# Mutating a nanobody against an Xre family regulator

The target is a DNA-binding Xre family transcriptional regulator from Acetobacteroides.

Target sequence: MLKLNLHRILTLRGIENPYSHLRSKGYQRHKITNLMQGKNATVNLEELEYLCEAYGCTPNDLLEWTPSKKNENNESHPLQPLRRSKMPVSIYKIIETLPPDRLEELERYILEKDGK

Starting nanobody (VHH), numbered sequentially along the chain: EVQLVESGGGLVQAGESLRLSCAASGSIIKDAAVGWYRQPPGKQREGVAAIFLGGGIEYAESVKGRFAISKANAKNTVYLQMNSLRPEDTAVYYCKVLYSFKTYWGQGTQVTVSS

Backbone model:
Amino acid sequence: MLKLNLHRILTLRGIENPYSHLRSKGYQRHKITNLMQGKNATVNLEELEYLCEAYGCTPNDLLEWTPSKKNENNESHPLQPLRRSKMPVSIYKIIETLPPDRLEELERYILEKDGK
Amino acid sequence: EVQLVESGGGLVQAGESLRLSCAASGSIIKDAAVGWYRQPPGKQREGVAAIFLGGGIEYAESVKGRFAISKANAKNTVYLQMNSLRPEDTAVYYCKVLYSFKTYWGQGTQVTVSS
Repeated sequence: MLKLNLHRILTLRGIENPYSHLRSKGYQRHKITNLMQGKNATVNLEELEYLCEAYGCTPNDLLEWTPSKKNENNESHPLQPLRRSKMPVSIYKIIETLPPDRLEELERYILEKDGK
Repeated sequence: EVQLVESGGGLVQAGESLRLSCAASGSIIKDAAVGWYRQPPGKQREGVAAIFLGGGIEYAESVKGRFAISKANAKNTVYLQMNSLRPEDTAVYYCKVLYSFKTYWGQGTQVTVSS
């Protein structure tokens, strides 16, 4: 199922209390629940555009696809790029556990991308 | 109803600096995404700088390293520091504020950079 999941982008951006953050932006409680858990079947395109502009992201950053049982193993499904990890991992935890040579690889990769 | 008032524009020579201010009539800036846009003579309005909710900052390529956007939440004001100004930076500069699912624009301040 394709759903809107604002919670993911807020977590990646380091916002510690996403619910409280969204309340300060004027959303009603039930709307925040729908934006964070993706329970709505419909999306207001004006609100989507607003959110993308306010958070500096694209609609793809706000969307998440969880395949049905029929599509669990369909690796050619066009929505595969929107399939997200179930549990975001803290970047600090990853860094703490990497061997030094892997940290050096990560550093080179990051510097190469930032140079562009 | 939120009102935005830009100030700090004017006529300067190339290489000089200006600081634009955008004062909001409500205590909203701490919870808003903010940005600066400009409209050069005879051209469409274009983005210059933005501060997003969650803290990211973006600049147009043409102003990177020369312009700096900031917020003073206690003063409810957005700033644009413009250094090393060029004649191409000549435009009407507009403040934009996104708050509570509404978009607010200032009325603009003229910046003219002579060679």

Nothing here is measured in a lab: both the structures and the effects of mutations are computed predictions.

## Candidate 1: D31Y

Is D31Y likely to hurt the interaction with the target?

Prediction: Yes, it likely does.

In the starting design, our first incumbent, Asp31 of the binder's CDR1 loop rests against target Lys25 and forms a salt bridge with it. Tyrosine adds bulk and removes the charge. The mutant cannot be placed reliably on the target, so blaming the lost bridge is an inference.

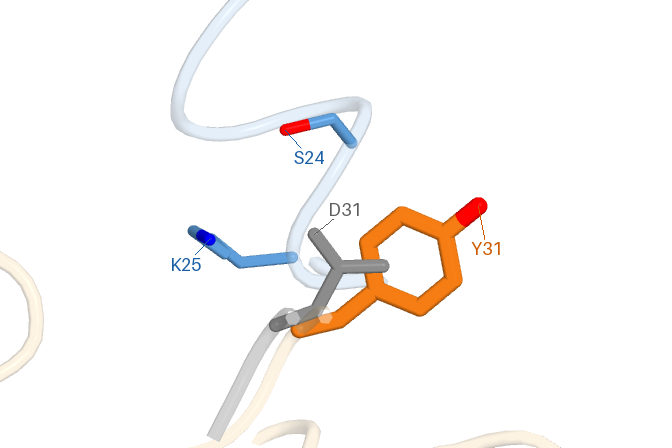
D31Y near target Ser24 and Lys25, with the old side chain in gray, the new one in orange and target residues in blue. Each close-up shows one of several predicted models, with close polar atoms joined by dashes; the text goes by what most predictions agree on, which may be fewer bonds.

## Candidate 2: D31N

Does D31N weaken the interaction?

Prediction: Yes, it weakens it.

Asparagine is nearly the same shape as aspartate, but neutral, and again no dependable binding arrangement emerges. Together, the two substitutions suggest that the negative charge facing target Lys25 matters. Asp31 stays.

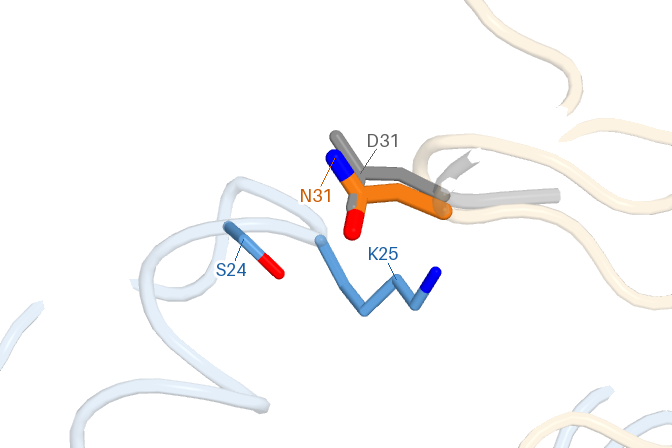
D31N beside target Ser24 and Lys25.

## Candidate 3: F52Y + S100R + T103R

Does F52Y + S100R + T103R make this a weaker binder?

Prediction: Not weaker; stronger, in fact.

In CDR2, Tyr52 covers target Ala54, Tyr55 and Gly56, as phenylalanine did. In CDR3, Arg100 keeps the backbone hydrogen bond to target Tyr50 and also reaches Gly26. Where Thr103 only grazed target Tyr50, Arg103 lies against it and forms a salt bridge with Glu53, which loses its hydrogen bond to the binder's framework Tyr37.

The new charge pair is a plausible contributor, though this candidate cannot divide the credit. All three mutations enter the new incumbent.

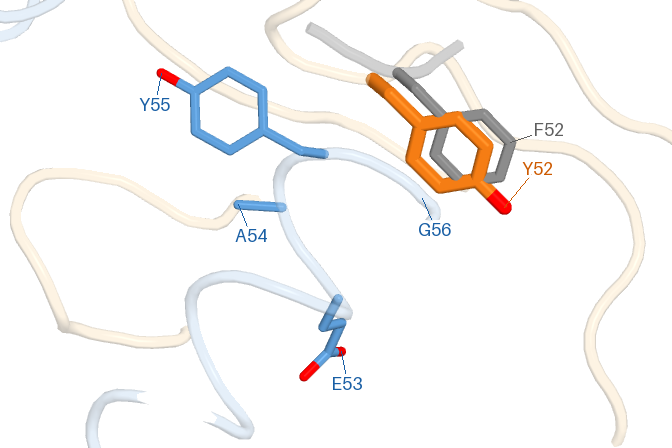
F52Y with target Glu53, Ala54, Tyr55 and Gly56.

## Candidate 4: Y52F

Is the reversal Y52F likely to hurt the interaction?

Prediction: No, it probably stays about the same.

Either ring sits on target Ala54, Tyr55 and Gly56. The hydroxyl seems dispensable in this setting, which points to one or both arginines as the source of the previous gain. The incumbent keeps Tyr52.

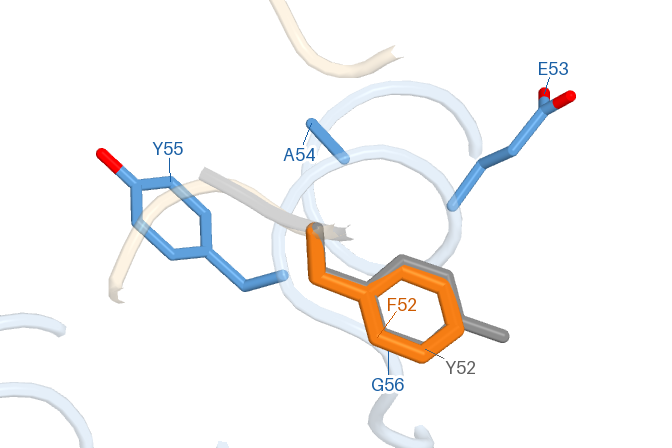
Y52F alongside target Glu53 through Gly56.

## Candidate 5: L53P

Does L53P weaken the interaction between binder and target?

Prediction: Yes, severely.

Leu53 in CDR2 nestles against target Lys25, Ala54 and Tyr55, and its backbone hydrogen-bonds to that of Ala54. Proline, which has no backbone NH to donate, loses this bond and touches only target His21 and Tyr55. Binder Asp31 also trades its packing and salt bridge with Lys25 for a backbone hydrogen bond. The damage appears to span two loops, and Leu53 is retained.

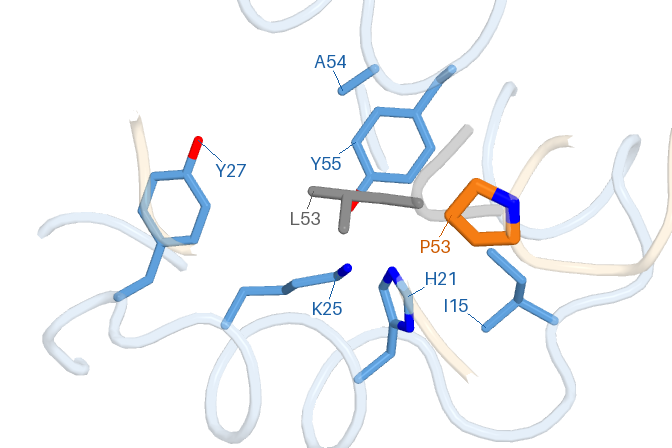
L53P among target His21, Lys25, Ala54 and Tyr55.

## Candidate 6: Y52M + Y99L + R103N

Would Y52M + Y99L + R103N make the nanobody a weaker binder?

Prediction: Yes, a much weaker one.

The candidate gives up the ring lying on target Ala54 through Gly56 and the charge paired with target Glu53. It also replaces CDR3's Tyr99, which makes a backbone hydrogen bond to target Tyr50. The resulting complex is too uncertain to read contacts from, so no single mutation can be blamed. None is kept.

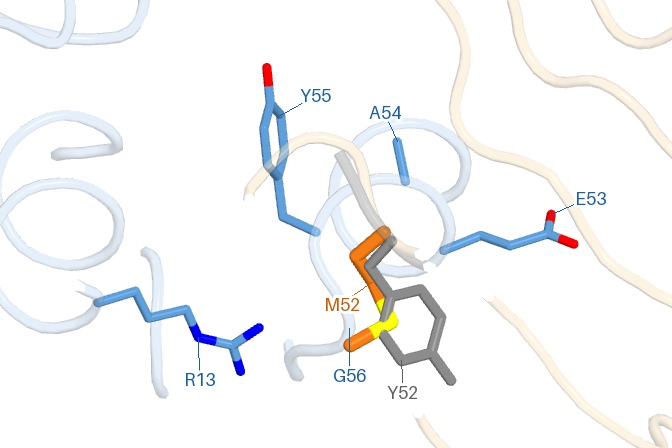
Y52M with target Arg13 and Glu53 through Gly56.

## Candidate 7: L53I + L98A + R100K

Is L53I + L98A + R100K likely to harm the interaction?

Prediction: Yes, and by a lot.

Ile53 preserves the backbone bond to target Ala54 but loses touch with Lys25. In CDR3, Leu98 spans target Tyr50, Glu53 and Ala54, whereas alanine reaches only Tyr50. Lys100 keeps its backbone bond to Tyr50 but misses target Gly26, and binder Tyr99 loses its own bond to Tyr50.

Binder Arg103 picks up contacts with target Glu46 and Glu49, including a salt bridge to the latter, but these apparently cannot offset the thinner packing. The incumbent stands.

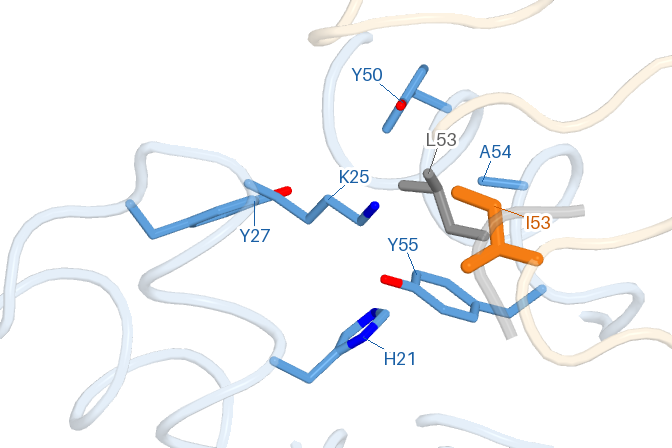
L53I near target Lys25, Tyr50, Ala54 and Tyr55.

## Candidate 8: G56R

Does G56R in the binder weaken the interaction?

Prediction: No, the interaction tightens.

This CDR2 glycine has no lasting contact with the target. Arginine reaches across to hydrogen-bond with the backbone of the target's own Gly56 and lies against target Arg13. That brings two positive charges close together, but the added contacts seem to outweigh any repulsion.

Elsewhere, binder Phe101 exchanges target Glu47 for Gly26, Arg100 loses its backbone bond to Tyr50, and Asp31 keeps its salt bridge to Lys25 without the close packing. Arg56 joins the incumbent.

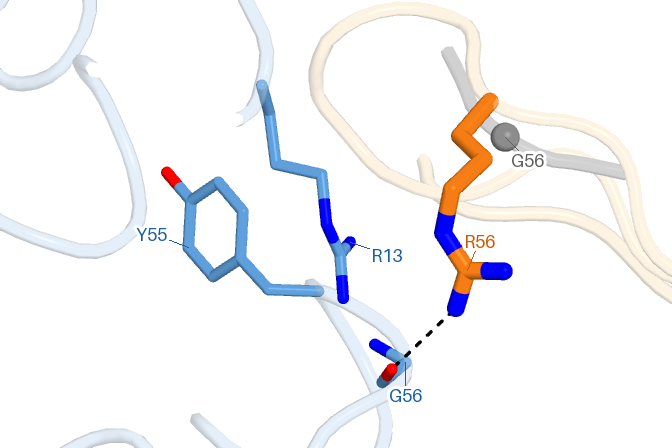
The binder's G56R with target Arg13, Tyr55 and Gly56.

## Candidate 9: K102M

Does the K102M change make this a weaker binder?

Prediction: Yes, a weaker binder.

At this CDR3 position, lysine and methionine both merely brush target Tyr50. Neighboring Phe101 loses contact with target Gly26, but the contacts at position 102 itself do not explain the result. Lys102 stays.

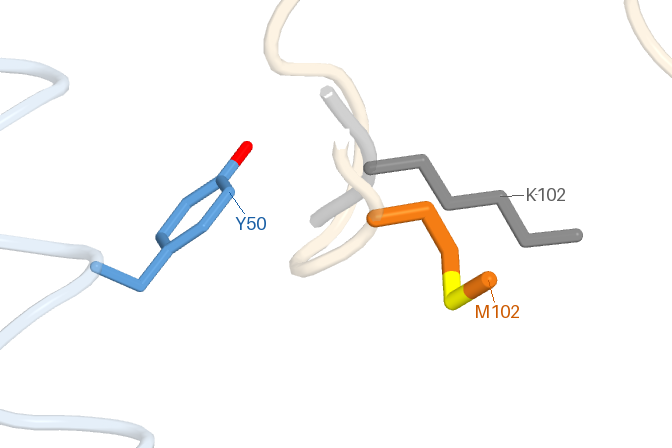
K102M next to target Tyr50.

## Candidate 10: Y52G

Is Y52G likely to hurt binding?

Prediction: Yes, it likely hurts badly.

Binder Tyr52 covers target Ala54, Tyr55 and Gly56, while glycine hardly reaches Ala54. Removing the ring probably leaves this patch bare and may loosen CDR2. Added contact between binder Arg103 and target Tyr50 does not rescue the candidate, so Tyr52 remains.

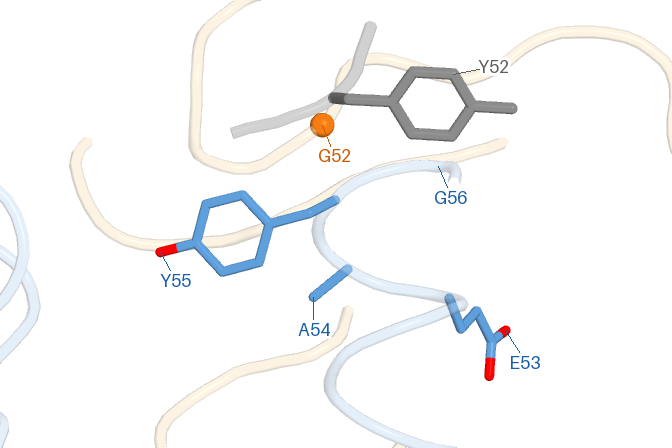
Y52G opposite target Glu53, Ala54, Tyr55 and Gly56.

## Candidate 11: F101Y

Does F101Y weaken the interaction with the target?

Prediction: Yes, it does.

Phe101 in CDR3 leans on target Gly26 and Tyr27 and makes a backbone hydrogen bond to Tyr50. Tyrosine keeps that bond, adds hydrogen bonds to target Tyr27 and Glu47, and sits against both as well as Tyr50. Binder Arg100 regains its backbone bond to Tyr50, but both binder residues leave Gly26.

The extra bonds may not repay that shift, or the cost of stripping water from the hydroxyl. Phe101 is retained.

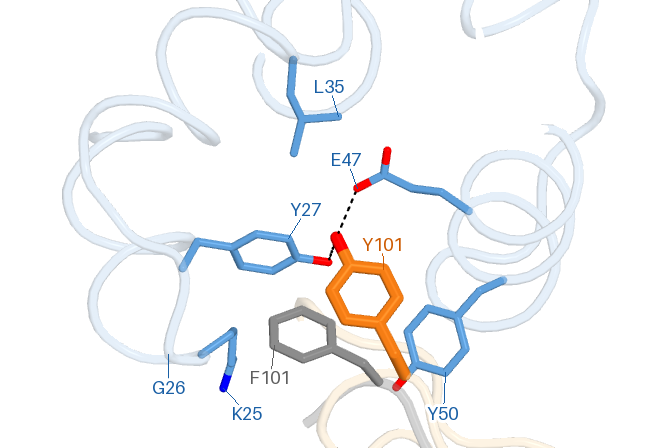
F101Y amid target Gly26, Tyr27, Glu47 and Tyr50.

## Candidate 12: R56E + R100G + R103K

Would R56E + R100G + R103K make a weaker binder?

Prediction: Yes, far weaker.

The charges look well matched: Glu56 forms a salt bridge with target Arg13, and Lys103 pairs with both Glu49 and Glu53. However, Arg56's packing and its bond to the target backbone are gone. Gly100 makes a backbone bond to target Tyr50, but neither it nor Phe101 touches Gly26; Phe101 now meets target Lys31 and Glu47.

Lost packing and a more flexible CDR3 may outweigh the charge pairs, though the three effects cannot be separated. The incumbent keeps its arginines.

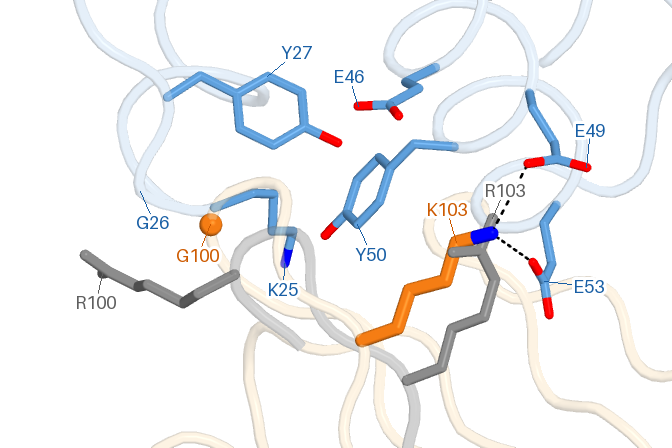
R103K and R100G with target Gly26, Glu49, Tyr50 and Glu53.

## Candidate 13: R103Y

Is R103Y likely to hurt the interaction?

Prediction: Yes, it likely hurts it.

Tyrosine lies on target Tyr50 and hydrogen-bonds to its backbone, but cannot replace arginine's salt bridge to Glu53. Binder Tyr37 recovers its hydrogen bond to Glu53, apparently an insufficient substitute. Among other shifts, binder Arg56 lifts off target Arg13, and Phe101 off Gly26. The mutation is dropped.

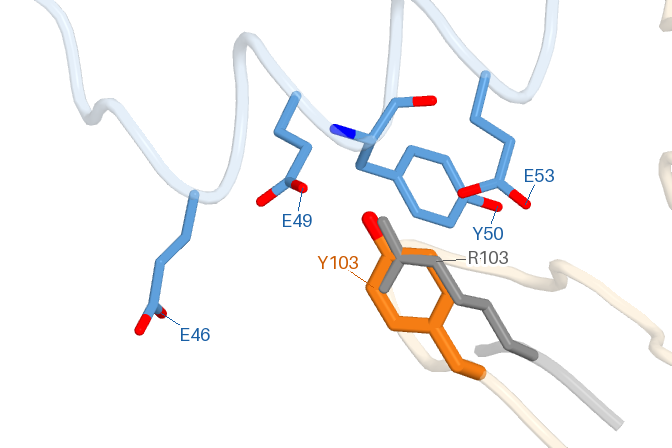
R103Y beside target Glu46, Glu49, Tyr50 and Glu53.

## Candidate 14: R103T

Does R103T, a return to the starting residue, weaken the interaction?

Prediction: Yes, the interaction weakens.

Short, neutral threonine only skims target Tyr50, and the bridge to Glu53 disappears. Some of the starting contacts return, while binder Arg100 and Phe101 both leave target Gly26. This single reversal supports a contribution from Arg103 itself, probably through its charge and reach, and the incumbent keeps it.

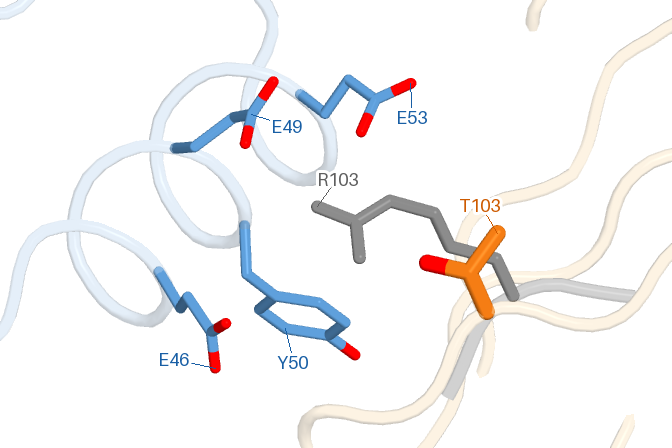
R103T facing target Glu46, Glu49, Tyr50 and Glu53.

## Candidate 15: Y52F

With Arg56 now in the binder, does Y52F make it weaker?

Prediction: Yes, a weaker binder.

Both rings still cover target Ala54 through Gly56, so local contacts do not explain the difference from candidate 4. Farther away, some starting contacts return, but binder Arg56 no longer rests on target Arg13, and Arg100 and Phe101 lose Gly26. The hydroxyl may help support the arrangement adopted with Arg56. Tyr52 stays.

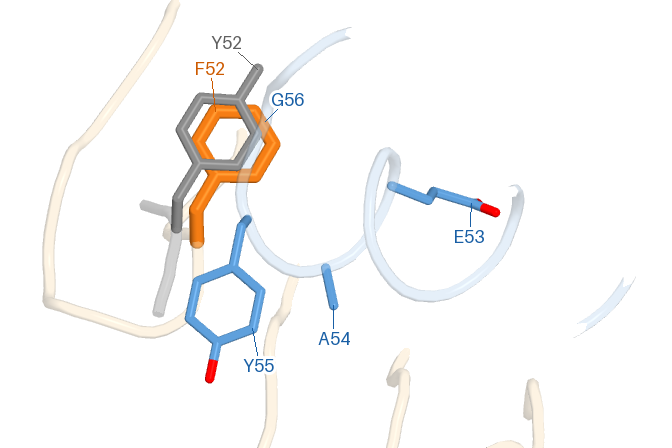
Y52F against target Glu53, Ala54, Tyr55 and Gly56.

## Candidate 16: L53F

Is L53F likely to hurt the interaction with the target?

Prediction: No, it should actually help.

Phenylalanine preserves leucine's contacts with target Lys25, Ala54 and Tyr55, including the backbone bond to Ala54. Binder Asp31 gains contact with target Ser24, while Tyr99 loses its backbone bond to target Tyr50. With its partners unchanged, the larger ring may simply fill the space better. Phe53 enters the incumbent.

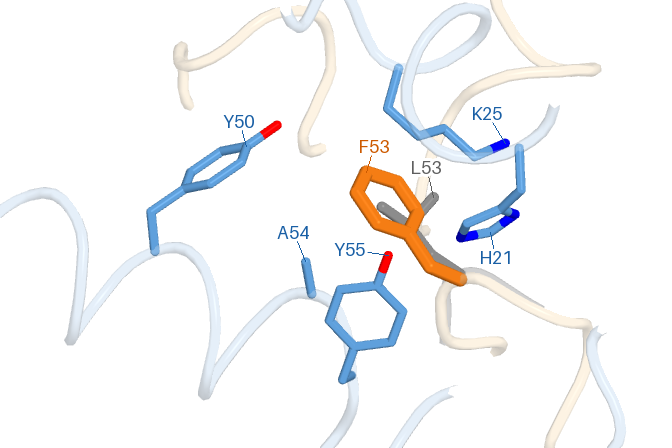
L53F among target His21, Lys25, Ala54 and Tyr55.

## Candidate 17: F53L + L98A + R100S

Does F53L + L98A + R100S weaken the interaction?

Prediction: Yes, greatly.

Leu53 keeps the same partners but undoes the previous gain. Ala98 again fails to reach target Glu53 and Ala54. Ser100 makes a backbone bond to target Tyr50, while it and Phe101 lose Gly26. Both candidates containing L98A fare very poorly, which suggests that the leucine matters, although it is never mutated alone. The incumbent is unchanged.

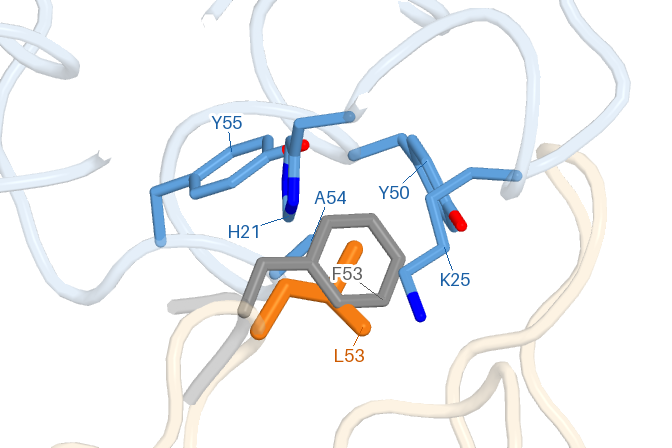
F53L near target His21, Lys25, Ala54 and Tyr55.

## The final design: F52Y + L53F + G56R + S100R + T103R

The best design is candidate 16. Its interface is modelled with confidence, and it is predicted to bind far better than the starting nanobody.

Final sequence: EVQLVESGGGLVQAGESLRLSCAASGSIIKDAAVGWYRQPPGKQREGVAAIYFGGRIEYAESVKGRFAISKANAKNTVYLQMNSLRPEDTAVYYCKVLYRFKRYWGQGTQVTVSS

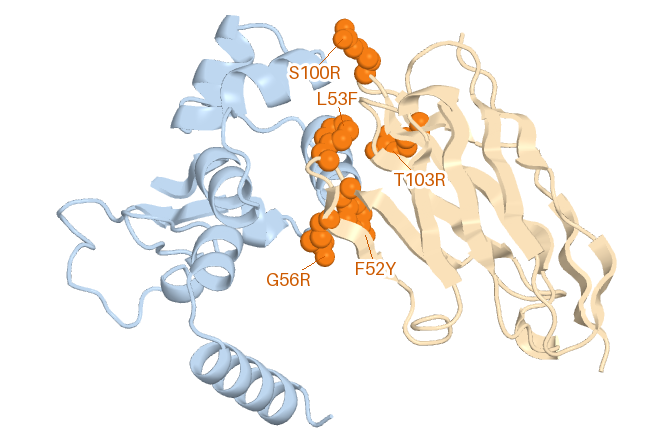
The whole final complex, with the target in pale blue, the binder in pale orange and side chains that differ from the start as orange spheres.

## What this target wants from a binder

The predictions favor substantial hydrophobic side chains along the target stretch from Tyr50 to Gly56. The binder supplies an aromatic ring at 52, preferably tyrosine once Arg56 is present, phenylalanine at 53 with its backbone bond intact, and probably leucine at 98. Phe101 extends the coverage to target Gly26 and Tyr27.

Around this core, they favor an acidic Asp31 opposite target Lys25, a long, positive Arg103 at target Glu53, and Arg56 reaching the target backbone. Lysine is preferred to methionine at 102 for unclear reasons. Binder Arg100 on target Gly26, Ala33 on Ala54 and Lys96 paired with Glu53 also belong to the interface, but their individual value is untested.

The predictions argue against neutralizing binder position 31 or 103, removing the ring at 52, putting proline at 53 or adding a hydroxyl at 101. Extra hydrogen bonds and salt bridges do not by themselves promise tighter predicted binding, especially when established packing is lost along the way.